Our starting design is a helical minibinder of 77 residues, and its target is a phospholipase A2 from Lentzea.

Target sequence: MSTKSLRSAFVGAAASIALIFTGTPAHAVDIVAVTDDYLYSKTISQFTTTRAQQPYAGQLDWSSDGCSYSPDNPFGFKFLPTCHRHDFGYRNYKRQGRWNETNRLRIDNNFKSDMYKQCGSNWTCKRTADLYYAAVREFGGSASSTATSIQNAGLK

Starting binder: MKTMEELKKELKKELKEFYKKKKKQGYSNFQIGQMMILFLEQFQENSGVNLSEEEMDELFDLMMETFEEMVEENAKQ

This is the structural model for those sequences.
Amino acid sequence: MSTKSLRSAFVGAAASIALIFTGTPAHAVDIVAVTDDYLYSKTISQFTTTRAQQPYAGQLDWSSDGCSYSPDNPFGFKFLPTCHRHDFGYRNYKRQGRWNETNRLRIDNNFKSDMYKQCGSNWTCKRTADLYYAAVREFGGSASSTATSIQNAGLK
Amino acid sequence: MKTMEELKKELKKELKEFYKKKKKQGYSNFQIGQMMILFLEQFQENSGVNLSEEEMDELFDLMMETFEEMVEENAKQ
């Protein structure tokens, strides 16, 4: 019994595969376009609402390790949704065969933009976001998650 | 009234002491970096000088340089 069989059963209930058995092309979803809409077109608030519903769970990986949360970082709570979206970008691009350094850079830059918007005009929050961005730039290419990148980071 | 050069000299000394203390307490380099950003905010508040955003960015750059030096020194231990 693999650890993935429950996700497959959970995801298999996401009818996309079962509806393929009906033979209707109306059940075919452009999952690449959906991924990019959720990653790049929604606000972080809209993403969070969408994530709570986990649409297309058979085709999208909604899992996340969040951030590497430190009690000494008062902005970690603000950044949690941005870490969720960053993991979403990484994991779904890997799943879709779109994982490369060009696409990773775009995902990382979107992560920085998301954090900055959460900060508004708060200088200290933005500098903390710079630390998170540096971590994913340095370690995100080999890490399995945003949280692991942050755990492995030194400051740049 | 303290100059930016005097503030930078004080900050660098305090950051080195801060890094050594936190490293001895078992914190990771990332945790110490996060705490240094908060330390820098407190340092500015305690200085009694209203610093511009550009001046705070200068102090942040110094903080990053100092942090990188200390991480490198610690890795050689």

Nothing here was measured experimentally; all structures and binding effects are computational predictions.

The binder meets the target with its second and third helices. On helix 2, F30 nestles among the target's L131, Y132, I150 and A153, and Q34 hydrogen-bonds to target S70 and Y132. Further along, I37 lies against target R127 and L131, and E41 hydrogen-bonds to target T124. The binder's L40, E53, M56 and F60 gather around the target's W123, while D57 hydrogen-bonds to that tryptophan and forms a salt bridge with target R127.

We compare each mutant with the current lead, the best design up to that point.

## Mutant 1: F30Y+F60W

We begin with F30Y+F60W, a far poorer predicted binder. F30 had a largely hydrophobic niche, and F60 rested on target W123 and R127; the mutant cannot be placed reliably. Both positions stay aromatic, so the added hydroxyl or the larger ring may be hard to accommodate.

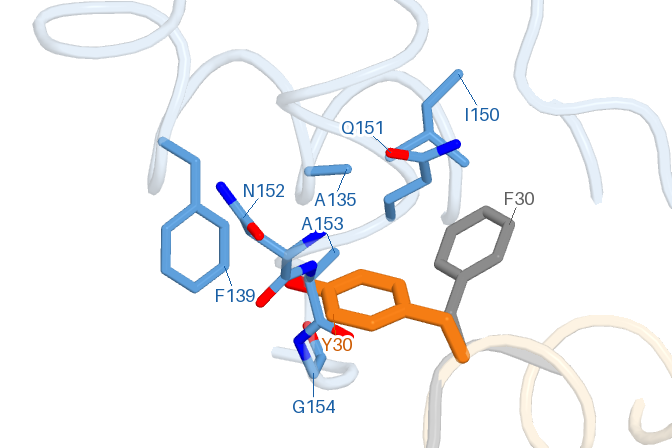
F30Y is overlaid on the earlier pose, with the old side chain gray, the new one orange, and target residues including A135, I150 and A153 blue. Throughout, dashed lines are the polar contacts of just the one model drawn; a bond that most other predictions lack is treated as absent in the text.

## Mutant 2: E14Q

With E14Q, predicted affinity is essentially unchanged. Neither side chain at this helix 1 position keeps contact with the target. Elsewhere, Q34 loses its hydrogen bond to target Y132 and M35 leaves target D72, at little apparent cost. We keep the starting design.

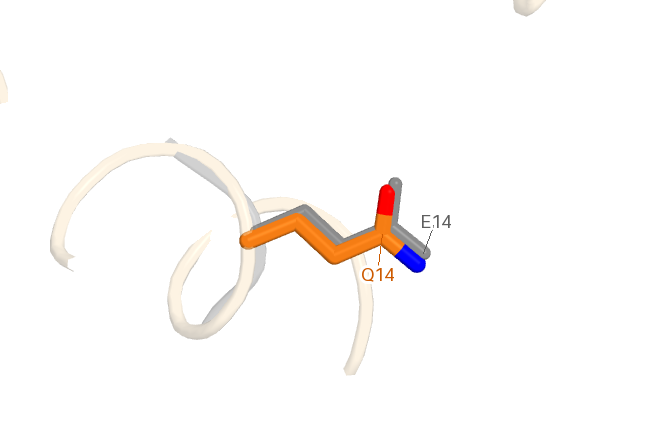
E14Q is shown with the old binder overlaid on the new pose and no target residue close enough to draw.

## Mutant 3: F30V+M56V

F30V+M56V is expected to hurt badly, and no dependable binding arrangement emerges. Valine is short and fits helices less comfortably. It may underfill the niche beside target I150, fall short of target W123 where M56 reached, or both.

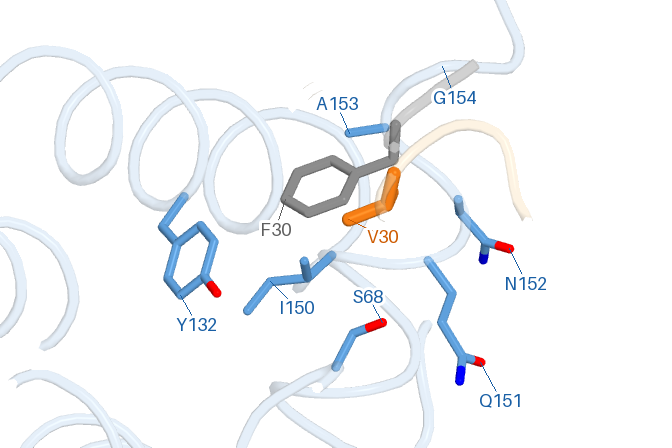
F30V appears beside target Y132, I150 and A153.

## Mutant 4: F30Y+F60V

Predicted affinity is much lower for F30Y+F60V. Its position on the target is uncertain, so we have no new contacts to read. Tyrosine is shared with mutant 1, which makes it a suspect, but removing the ring that covered target W123 and R127 could also explain the drop.

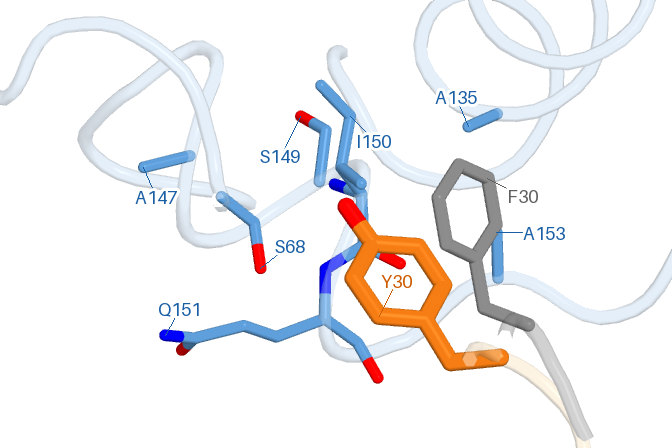
F30Y is laid onto the earlier pose near target A135, I150 and A153.

## Mutant 5: M64D+E68Y

M64D+E68Y gives a much poorer predicted binder. Neither original helix 3 residue touches the target consistently, and the mutant has no reliable placement, so contacts do not explain this. One possibility is that aspartate brings charge into hydrophobic surroundings or unsettles the helix.

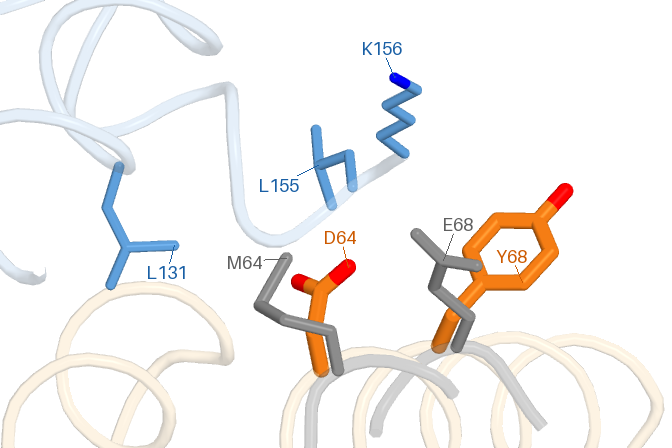
M64D and E68Y are shown with target L131, L155 and K156.

## Mutant 6: E68K

E68K is expected to make little difference. The charge reverses, but neither glutamate nor lysine holds a contact with the target, which probably explains the indifference. The current lead stays as it is.

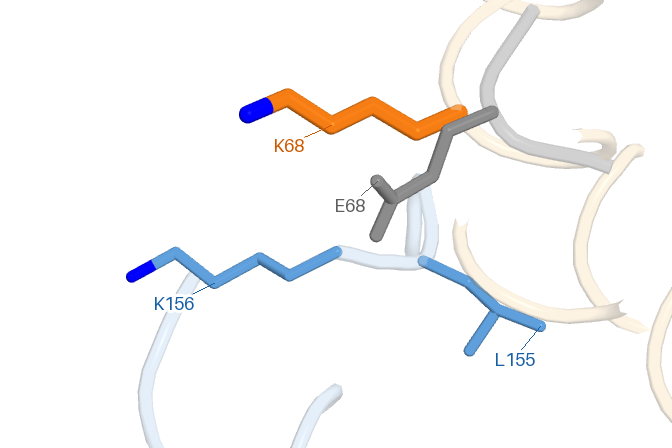
E68K is drawn with target L155 and K156.

## Mutant 7: F30N+M64K

For F30N+M64K, predicted affinity falls sharply. The ring that met target L131 and I150 becomes a small polar amide, position 64 takes on a charge, and the modelled complex becomes unreliable. Either loss of hydrophobic character could be responsible.

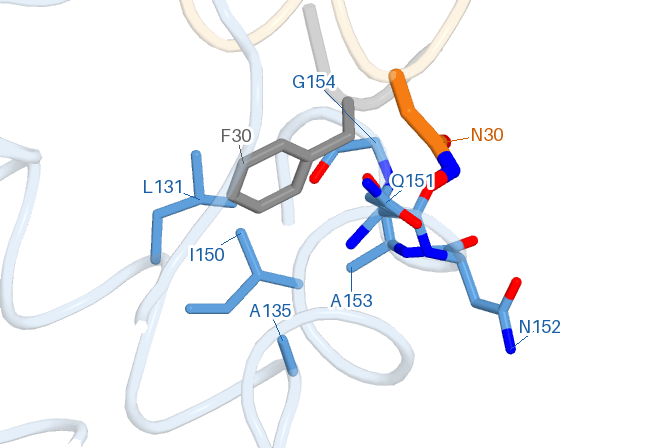
F30N is shown among target L131, A135, I150 and A153.

## Mutant 8: F30L+M64I

F30L+M64I is a far poorer predicted binder, with no trustworthy fit to inspect. Notice that both replacements are hydrophobic, so shape seems to matter too. Leucine lacks the flat face that F30 offered the target, and isoleucine branches close to the backbone of helix 3.

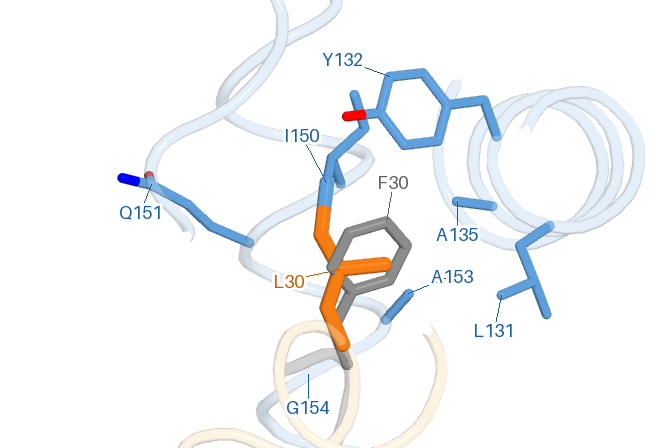
F30L appears with target L131, Y132, I150 and A153.

## Mutant 9: Q31N+F60D

Q31N+F60D is expected to hurt a great deal. Q31 only grazed target S70, whereas F60 lay against target W123 and R127. You might imagine aspartate pairing with that arginine, but no convincing complex appears. Losing the ring is the likelier cause, though the pair cannot establish that.

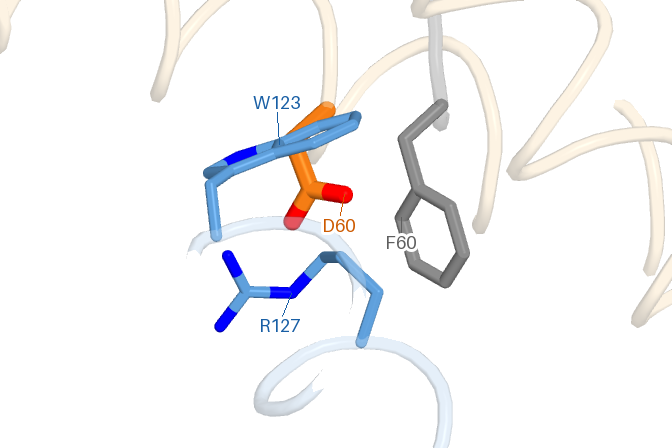
F60D is drawn beside target W123 and R127.

## Mutant 10: E41N+E53K

With E41N+E53K, predicted affinity is lower. N41 merely brushes target T124, where glutamate made a hydrogen bond, and K53 gives up the contact with target W123. Q34 also loses its hold on target N73 and Y132. New packing, by L38 on target F75 and M64 on target L131, apparently does not compensate.

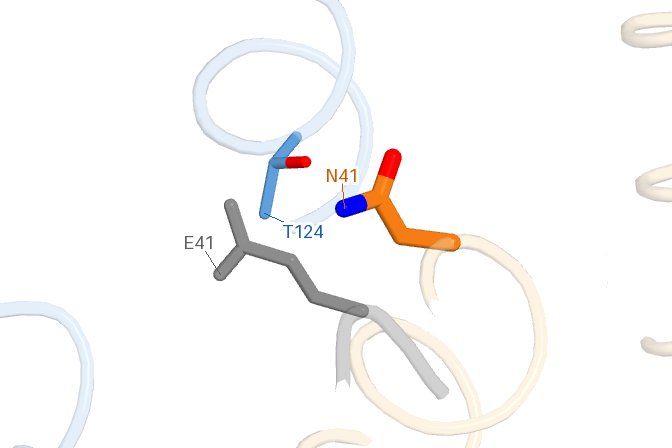
E41N is shown next to target T124.

## Mutant 11: F39Y+E41P

F39Y+E41P is a better predicted binder and becomes the current lead. Position 39 stays off the target, while P41 gives up the hydrogen bond to target T124 and only skims it and W123. Meanwhile Q34 exchanges its contacts with target L131 and Y132 for packing and a hydrogen bond at target T128. Proline may adjust how helix 2 sits, but we cannot credit either mutation alone.

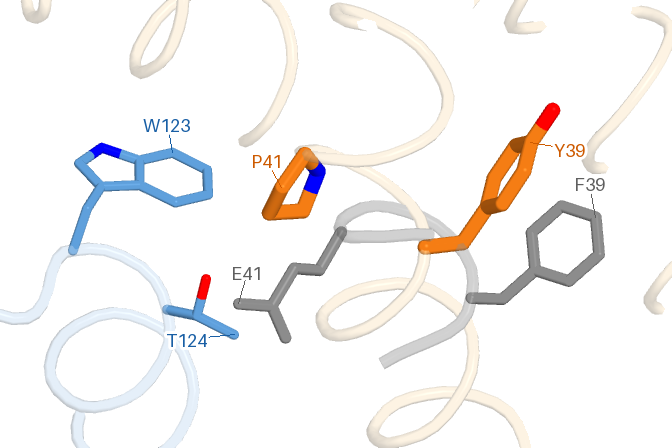
E41P and F39Y appear with target W123 and T124.

## Mutant 12: F30D+L38F

Adding F30D+L38F to the new lead sends predicted affinity far lower, leaving the binding geometry unresolved. Aspartate would be costly to bury beside target L131 and I150. Phenylalanine might also crowd target P74, where L38 rested.

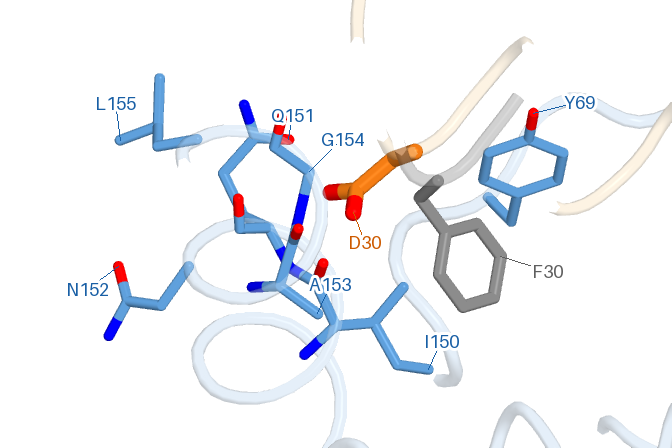
F30D is overlaid on the earlier pose near target Y69, I150 and A153.

## Mutant 13: P41E+E55L

P41E+E55L is expected to hurt. Glutamate recovers its hydrogen bond to target T124, but Q34 leaves target T128 and L38 shifts from target P74 to F75. Position 55 has no lasting contact either way. Because Y39 is still present, this points toward proline as the useful part of mutant 11, although E55L clouds the comparison.

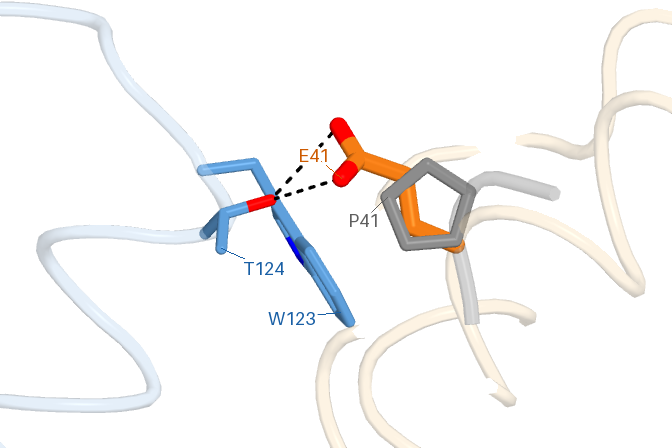
P41E is shown beside target W123 and T124.

## Mutant 14: L40P+F60Y

L40P+F60Y makes a much poorer predicted binder, one that cannot be positioned with confidence. In the current lead both residues touch target W123, and F60 also reaches target R127 and D130. Proline here could remove packing and distort helix 2, and the tyrosine hydroxyl may add its own penalty.

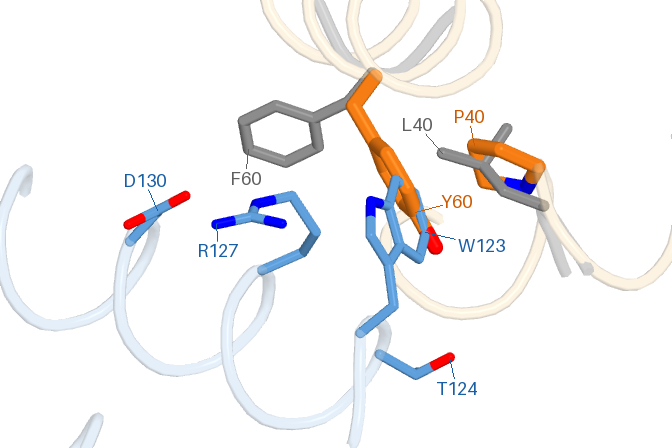
L40P and F60Y are laid onto the earlier pose with target W123, T124, R127 and D130.

## Mutant 15: F30L

F30L alone lowers predicted affinity. Leucine keeps target L131 and I150 but no longer reaches target Y132 or A153, suggesting that the full ring is needed to span this niche. The drop is milder than in mutant 8, though that one included M64I and came from a different lead.

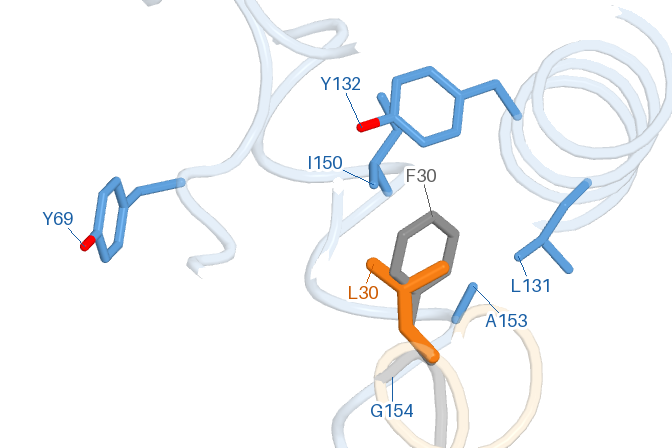
F30L is drawn among target L131, Y132, I150 and A153.

## Mutant 16: I37H

I37H is expected to hurt severely. Isoleucine lay against target R127 and L131; with histidine, no reliable arrangement is found. A polar ring probably suits neither the leucine nor the hydrocarbon stretch of the arginine, and here a single mutation accounts for the loss.

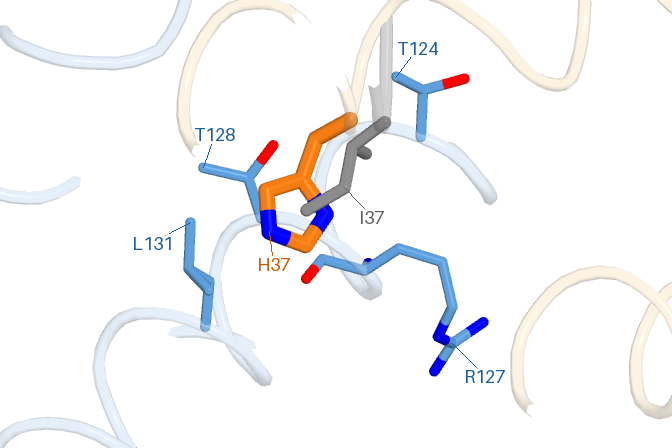
I37H is overlaid on the earlier pose beside target T124, R127, T128 and L131.

## Mutant 17: K23A+S28D

Predicted affinity is higher with K23A+S28D, and we carry both forward. Position 23 on helix 1 remains out of contact, while loop residue 28 touches target G154 before and after. Q34 even loses its hydrogen bond to target T128, so the contacts offer no clear explanation. Aspartate may cap the start of helix 2, and alanine may steady helix 1.

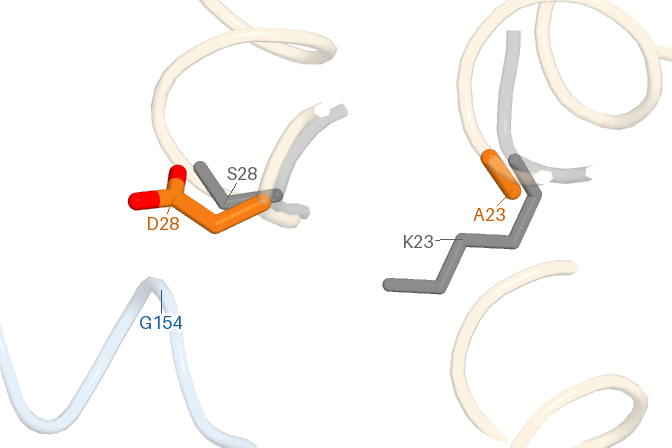
S28D and K23A are shown with target G154.

## Mutant 18: F67L

F67L is expected to help, and it joins the current lead. Neither side chain at this helix 3 position makes sustained contact with the target. Any benefit is presumably indirect, perhaps through the binder's own packing.

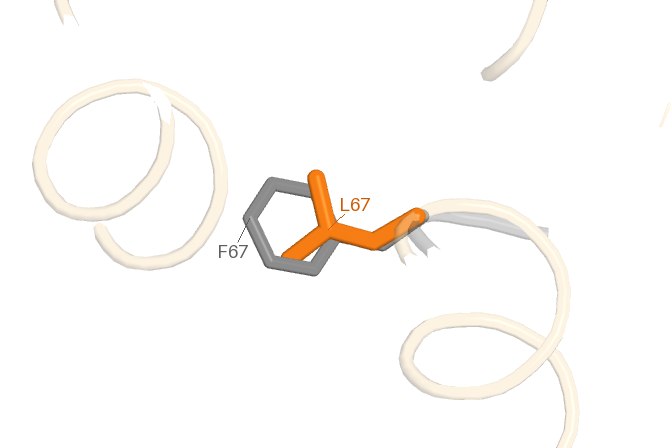
F67L is shown with no target residue near enough to draw.

## The resulting design

The best design overall is mutant 18, a far better predicted binder than the start, carrying K23A+S28D+F39Y+E41P+F67L.

Final binder: MKTMEELKKELKKELKEFYKKKAKQGYDNFQIGQMMILYLPQFQENSGVNLSEEEMDELFDLMMETLEEMVEENAKQ

Its interface is confidently modelled and retains the contacts of F30 and the cluster around target W123. In addition, the binder's N29 hydrogen-bonds to the backbone of target G154 and K156, M64 rests on target L131, and the binder's V71 meets target K156.

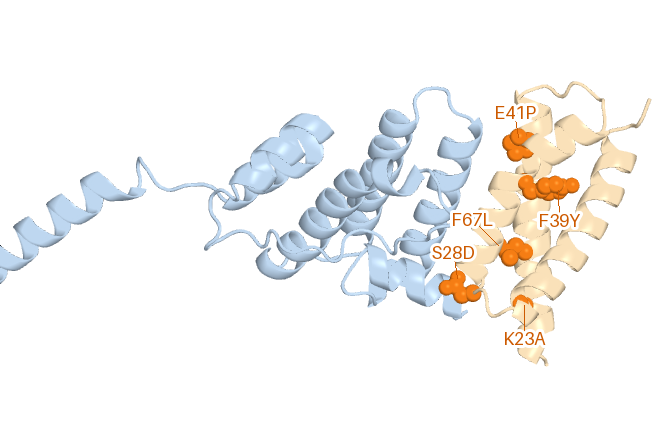
The whole final complex has the target in pale blue, the binder in pale orange, and side chains that differ from the start as orange spheres.

So what does this target want? The predictions favor phenylalanine at binder position 30, spanning target L131, Y132, I150 and A153, and an aliphatic residue like isoleucine at 37, against target R127 and L131. Single mutations support both. They also favor keeping hydrophobic L40, M56 and F60 around target W123, although that evidence comes from paired mutations. D57 supplies a hydrogen bond and salt bridge there, but was never varied.

Around this core, the predictions favor P41 with Y39, D28 with A23, and leucine at 67, all with little or no direct contact. They argue against shrinking the core side chains, putting polar or charged groups among them or at position 64, and assuming that an extra hydrogen bond will improve a design.